Side-chain replacements in a minibinder for an Imm-5-like protein

The target was an Imm-5-like domain-containing protein from Butyricicoccus pullicaecorum. Its site comprised several helices and loops, including stretches near both ends of the chain.

Target sequence: MAKLRKMLGKADDTEIVTLMRQIETQSKTTLARWAADCVKNWYLPIAQAADPTDLCLSQLLDTVQACLEGKATQKQLKEQLREGRGLAQRMIEPAAQAAARAIVTACGVLQTPTNALGFCFYGAAAAAYHELGLERSAADYDSRAHVEFERLSQTLEQVMVPDEADPVQVDWNC

The starting binder, of 67 residues: MLDYEEFVDLFFMIDEDDKEKSEKLIREYAKFKGLDEEKIEKVLEIMKKQGDYSLWYALEVITKVKQ

This is the structural model for those sequences.
């Protein structure tokens, strides 16, 4: 029974709207670095607890960092993203799976900037399931997800570049 | 028919640059959500114009076009 949602959060959540407004002002480099840092600090430990010996996700994060420094190629990143998707799909524990999906999505920001919003929904699920356990109400999970979006937005605010010359081209008003 | 959970799981596994597989799944999920062919083509046009085939963007566009 798949009672737990794979992603938490709604597009009309005020913090999600805030994230949309922040993301559209920033370069994909700033967003990719921010997203990678968030998932490394907050979601990697959740995913690794399910299998502490599997280095797939930490190696993916190392590759993203190398790409940001000009020391790795998009081909190397794509290969590791494919491996990460496989790992995330095979995970059973819901918080760990959500965390792994958040990491993989965050590591796709350089290729597709709207992943800077997308990983947040998986991250909110990971945090909610990890902290509250798996037997709470939908309202409890939504409330905890809102707090996570606040944290994500606050950390993006801390690294945002004022008057960014090369912001991402995203249209949230589709 | 391809429901939400099946769509999310299958779409997550697609390479980001495989537009053919992405559009096929988007059509199937949009049909599940009740969009007719005209609206499905509008969804795909929006995503192609943006150059974005991510899961969350697909879900958002489908929701907004359905309205």
């Amino acid at each position: 029974m798949a009672k737990l949602r794979k992603m938490l959060g709604k597009a009309d959540d005020t913090e999600i709207v805030t994230l949309m407004r922040q993301i559209e002002t920033q370069s994909k480099t700033t967003l990719a670095r921010w997203a990678a840092d968030c998932v490394k600090n907050w979601y990697l430990p959740i995913a690794q607890a399910a299998d502490p010996t599997d280095l797939c996700l930490s190696q993916l994060l190392d590759t993203v960092q190398a790409c940001l420094e000009g020391k790795a190629t998009q081909k190397q990143l794509k290969e590791q993203l494919r491996e990460g998707r496989g790992l995330a799909q095979r995970m059973i524990e819901p918080a760990a799976q959500a965390a792994a999906r958040a990491i993989v999505t965050a590591c796709g920001v350089l290729q597709t900037p709207t992943n800077a919003l997308g990983f947040c929904f998986y991250g909110a699920a990971a945090a909610a399931y990890h902290e509250l356990g798996l037997e709470r109400s939908a309202a409890d999970y939504d409330s905890r997800a809102h707090v996570e979006f606040e944290r994500l937005s606050q950390t993006l605010e801390q690294v945002m570049v004022p008057d960014e010359a090369d912001p991402v081209q995203v249209d949230w008003n589709c | 028919m391809l429901d939400y959970e099946e769509f999310v799981d299958l779409f997550f596994m697609i390479d980001e640059d495989d537009k053919e597989k992405s559009e096929k799944l988007i059509r199937e999920y949009a049909k599940f959500k009740g969009l007719d062919e005209e609206k499905i083509e509008k969804v795909l046009e929006i995503m192609k114009k943006q150059g974005d085939y991510s899961l969350w963007y697909a879900l958002e566009v489908i929701t907004k076009v359905k309205q």

All structures were predicted, and every statement about binding rests on computed assessment of their interfaces rather than on measurement. Each variant was compared with its parent, the best design up to that point.

The first variant carried M13->Y in binder helix 1, where methionine lay against target R85 and Q89. The modelled interaction got weaker. Tyrosine kept those neighbours and hydrogen-bonded to target R101, but contacts with target D171 were lost elsewhere, perhaps because the ring altered the binder's seating.

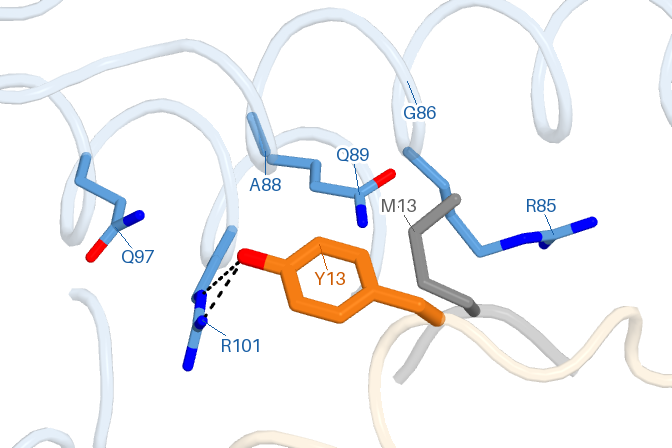
M13->Y near target R85, Q89 and R101, with the old side chain gray, the new one orange and target residues blue. Dashes in these pictures mark polar contacts in a single prediction; some don't hold up in repeat predictions, and the text doesn't count them.

M13->Q placed an amide against the same target residues, R85 and Q89. This too was predicted to impair binding. Glutamine hydrogen-bonded to Q89 and the R85 backbone but no longer packed against R85. Together, the two variants suggested that a flexible, nonpolar chain suited this spot better than added hydrogen bonds.

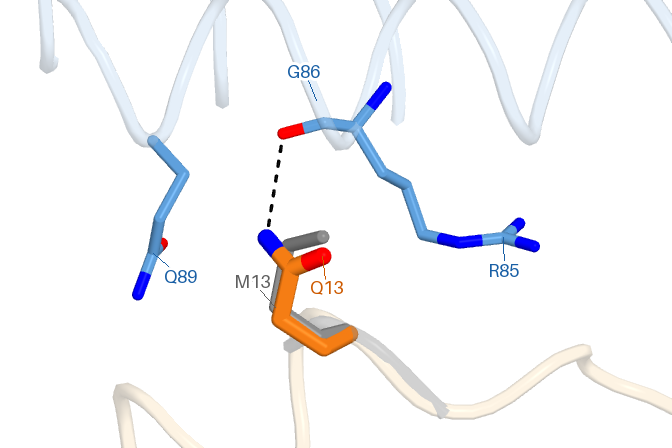
M13->Q beside target R85, G86 and Q89.

In helix 4, E60->R replaced a glutamate that only grazed target A11 and C174. The modelled interface improved, and this variant became the parent. Arginine hydrogen-bonded to the backbone of target W172 and rested against C174, probably helped by its greater reach and its ability to donate hydrogen bonds.

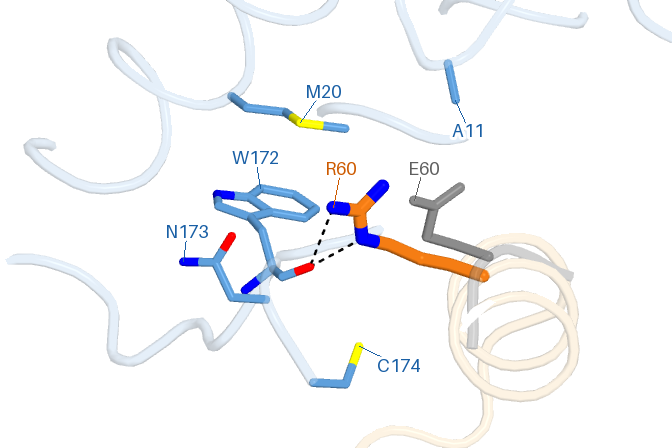
E60->R with target A11, W172 and C174.

The next variant combined E16->Q and Y57->H. The loop glutamate had hydrogen-bonded to target T112 and N115, and the helix 4 tyrosine to the backbone of target D171. The pair was predicted to improve binding, and both were carried forward. Glutamine kept the same partners, histidine bonded to target N173, and binder D15 and D17 gained hydrogen bonds to target Q111. Neither replacement could be credited alone.

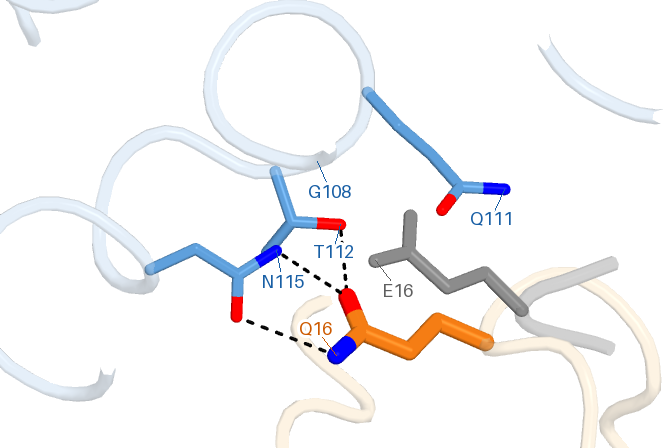
E16->Q among target Q111, T112 and N115.

H57->Y then reverted the histidine bonded to target N173, while T63->E changed a residue with no persistent target contact. Predicted binding stayed about level, so the parent was retained. Tyrosine regained the target D171 backbone and touched T114 and W172, while binder D15 lost its salt bridge to target R85. Gains and losses may have cancelled.

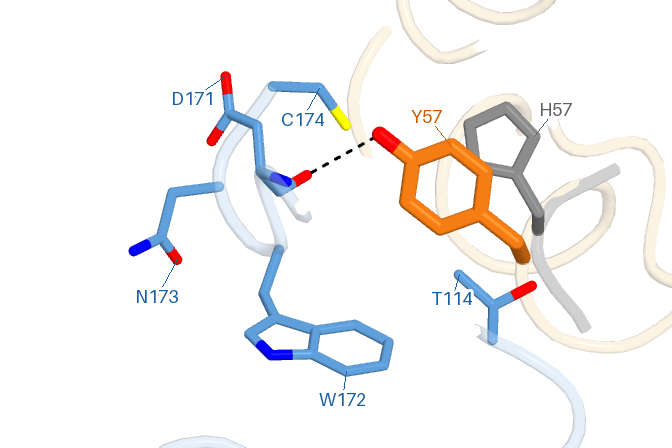
H57->Y with target T114, D171, W172 and N173.

F12->Y added a hydroxyl to a helix 1 ring nestled among target R85, A88, R101, V104 and Y122. The modelled interface deteriorated sharply. The ring kept those neighbours, but binder M13 and D15 lost polar contacts with the target. The likely cost was fitting a hydroxyl into a snug pocket without a hydrogen-bonding partner.

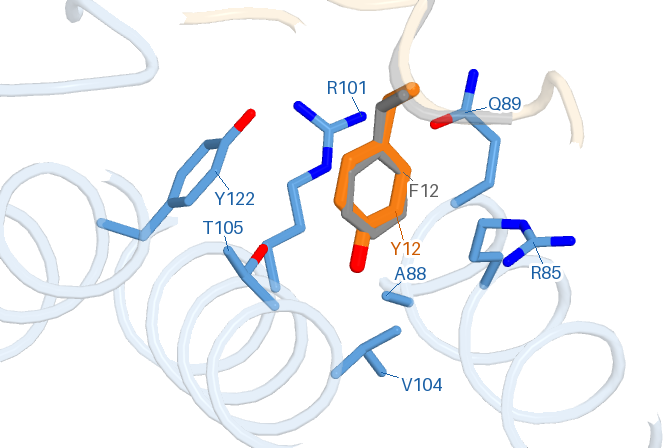
F12->Y amid target R85, A88, R101, V104 and Y122.

D9->K and S54->D were made together. Binder D9 had formed salt bridges with target K6 and R101, and S54 a hydrogen bond with target T114. The combination was predicted to impair binding severely. The binder could not be placed reliably, so new contacts were unknown. Repulsion between lysine and the positive target residues was plausible, although the new aspartate may also have contributed.

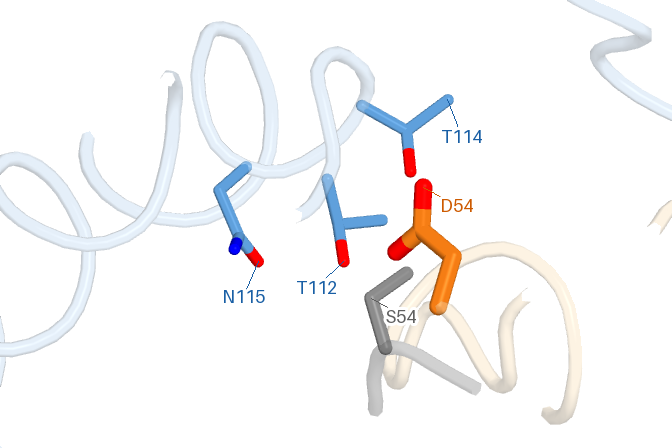
S54->D, overlaid on the parent's pose, near target T112, T114 and N115.

Another variant paired V8->H, where valine touched target K6 and M7, with Q16->K, where glutamine bonded to target T112 and N115. The modelled interaction got much weaker. Histidine kept valine's neighbours and added a hydrogen bond to target Y122, whereas lysine merely brushed T112. Lost loop bonds, including those to target Q111, offered one explanation, and crowding by histidine another.

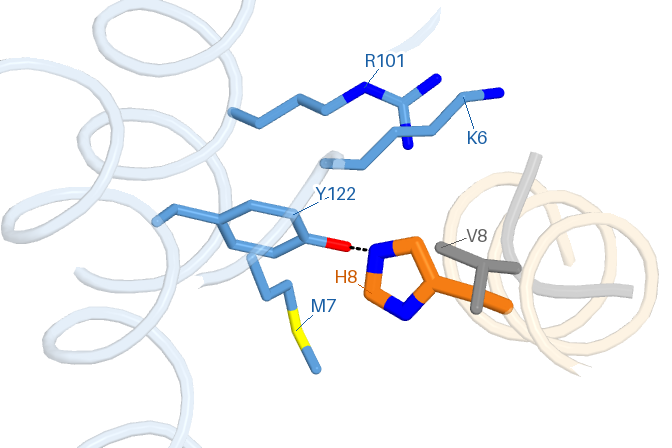
V8->H beside target K6, M7 and Y122.

D9->G and D15->L removed two carboxylates, the first paired with target K6 and R101, the second with target R85 and Q111. Predicted binding fell steeply, and no dependable arrangement of the complex emerged. Lost charge pairing was a likely cause, and glycine may also have loosened helix 1.

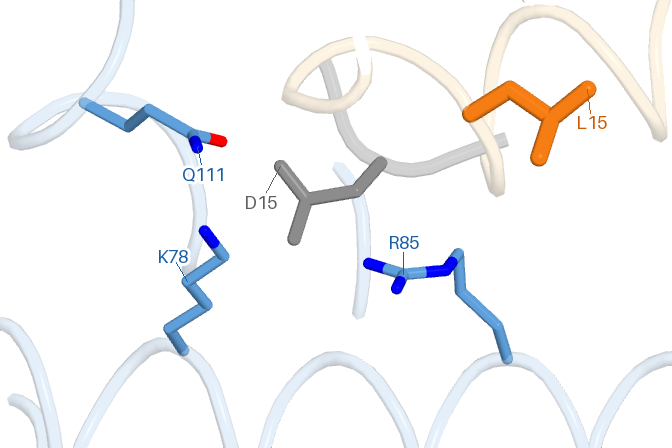
D15->L, overlaid on the parent's pose, near target K78, R85 and Q111.

D15->A shortened the same partner of target R85 and Q111, while R60->M replaced an arginine now bonded to the backbone of target N173. A large deterioration of the modelled interface followed. Alanine simply touched R85, and methionine lay against target M20 and W172. Both positions had traded polar bonds for packing, and either might have been responsible.

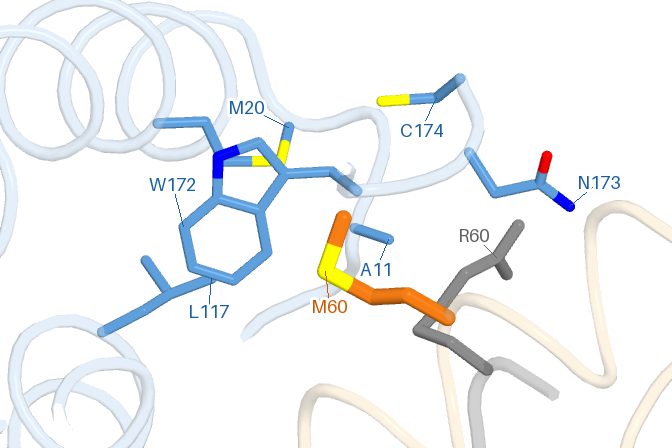
R60->M with target M20, W172 and N173.

In helix 4, W56->P replaced a tryptophan lodged against target M20, L117, F121 and W172. This was predicted to impair binding greatly. The binder shifted, and proline touched only target C174. Proline lacks both the broad ring surface and a backbone NH, so packing and helix geometry may both have suffered.

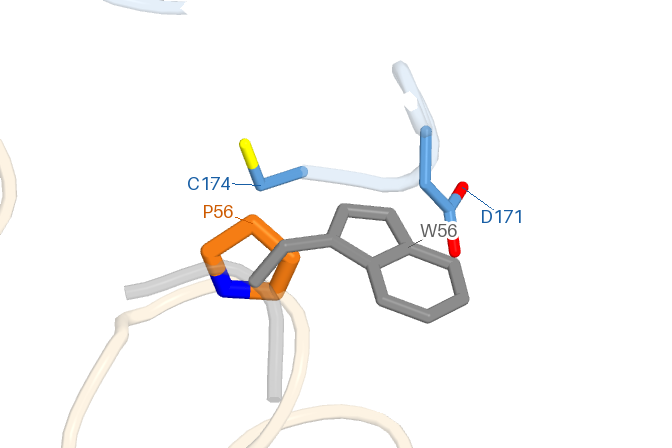
W56->P near target D171 and C174, with the parent binder overlaid on the new pose.

V8->I and F12->Q altered the valine beside target K6 and M7 and the ring in the pocket around target A88 and V104. The modelled interaction became far weaker. In a shifted complex, isoleucine retained K6, while glutamine touched target R101 and bonded to Y122 but lost R85, A88 and V104. As with tyrosine, a polar group at binder position 12 seemed unsuitable, though its effect was not isolated here.

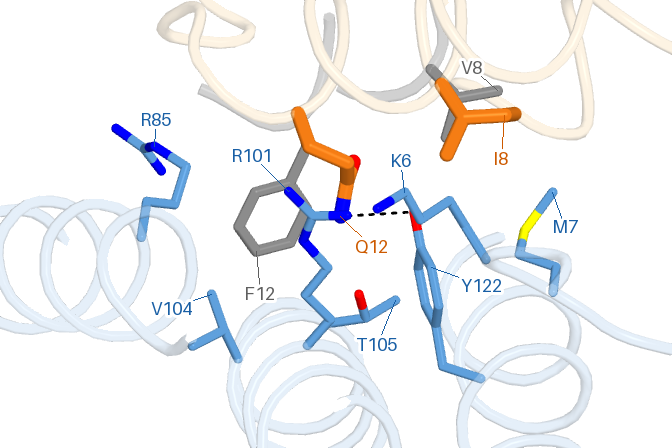
F12->Q and V8->I with target K6, M7, R101, V104 and Y122.

F7->Y, at a position without lasting target contact, was combined with H57->Y, again replacing the histidine bonded to target N173. The modelled interaction got stronger, and this variant became the parent. Binder Y57 bonded to the target D171 backbone and touched W172, and binder E5 engaged target R5 and K6, although D15 lost its bonds to target R85 and Q111. Because H57->Y had brought no gain alongside T63->E, Y7 may have helped indirectly, but it made no steady contact to explain this.

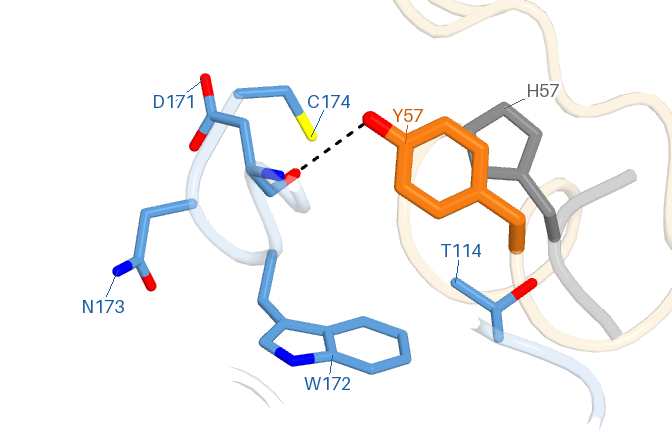
H57->Y beside target D171, W172 and N173.

R60->M was then made alone. In this parent, arginine touched target M20 and W172, bonded to W172 and N173, and lay near the positive target R21. The modelled interface was essentially as good, and arginine was kept. Methionine contacted target A11, M20 and W172, so packing and relief of repulsion perhaps offset the lost bonds. This pointed to D15->A as the cause of the earlier loss, although the parents differed.

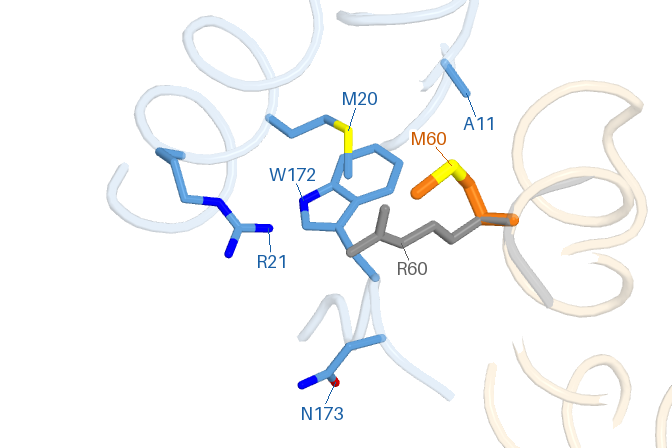
R60->M among target A11, M20, R21 and W172.

E5->D shortened a residue that met target R5 and K6, and L55->S replaced a leucine in marginal contact with target M7. Together they were predicted to impair binding. Aspartate still reached R5 and K6, and serine skimmed target M7 and Y122, but binder S54 lost its bond to target T114 and W56 its contact with target T105. A disturbance at the start of helix 4 was one possible cause.

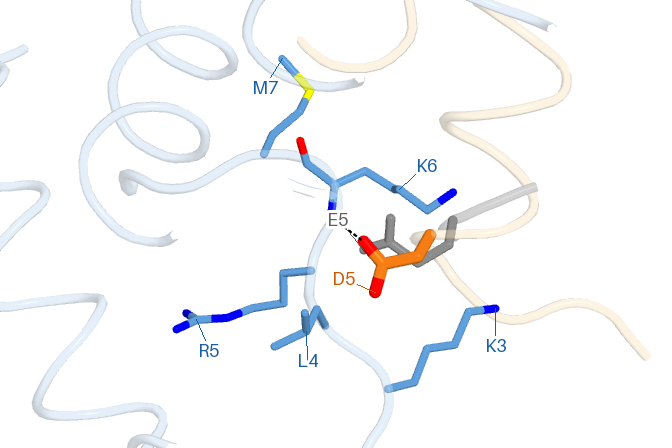
E5->D near target R5, K6 and M7.

The best design therefore carried F7->Y, E16->Q and E60->R, with Y57 restored. Its interface was modelled with confidence, and it was predicted to bind far better than the starting binder.

Final sequence: MLDYEEYVDLFFMIDQDDKEKSEKLIREYAKFKGLDEEKIEKVLEIMKKQGDYSLWYALRVITKVKQ

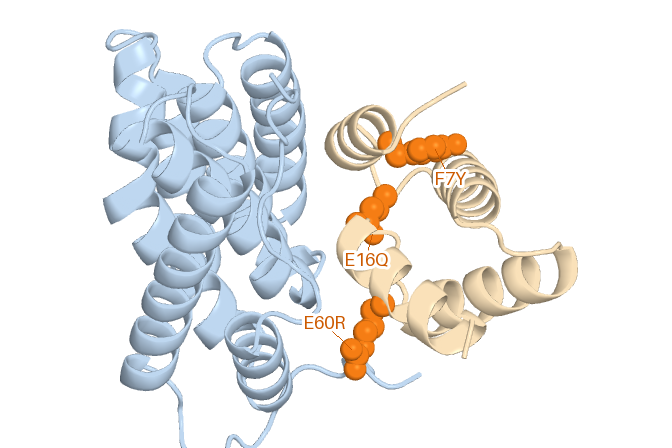
The final complex, with the target pale blue, the binder pale orange and side chains that differ from the start as orange spheres.

On binder helix 1, the predictions favored phenylalanine at position 12 for the pocket around target A88 and V104, and methionine at 13. Paired replacements also supported an acid at 9 facing target K6 and R101 and, less firmly, valine at 8. In the following loop they favored aspartate at 15 and glutamine at 16, although those contacts varied between models.

On helix 4, the predictions favored tryptophan at 56, tolerated tyrosine or histidine at 57, and preferred arginine or methionine at 60, either of which reached target W172. The changes to avoid were polar groups at 12 and 13, proline at 56 and, on the evidence of pairs, lysine at 16 or loss of the acids at 9 and 15.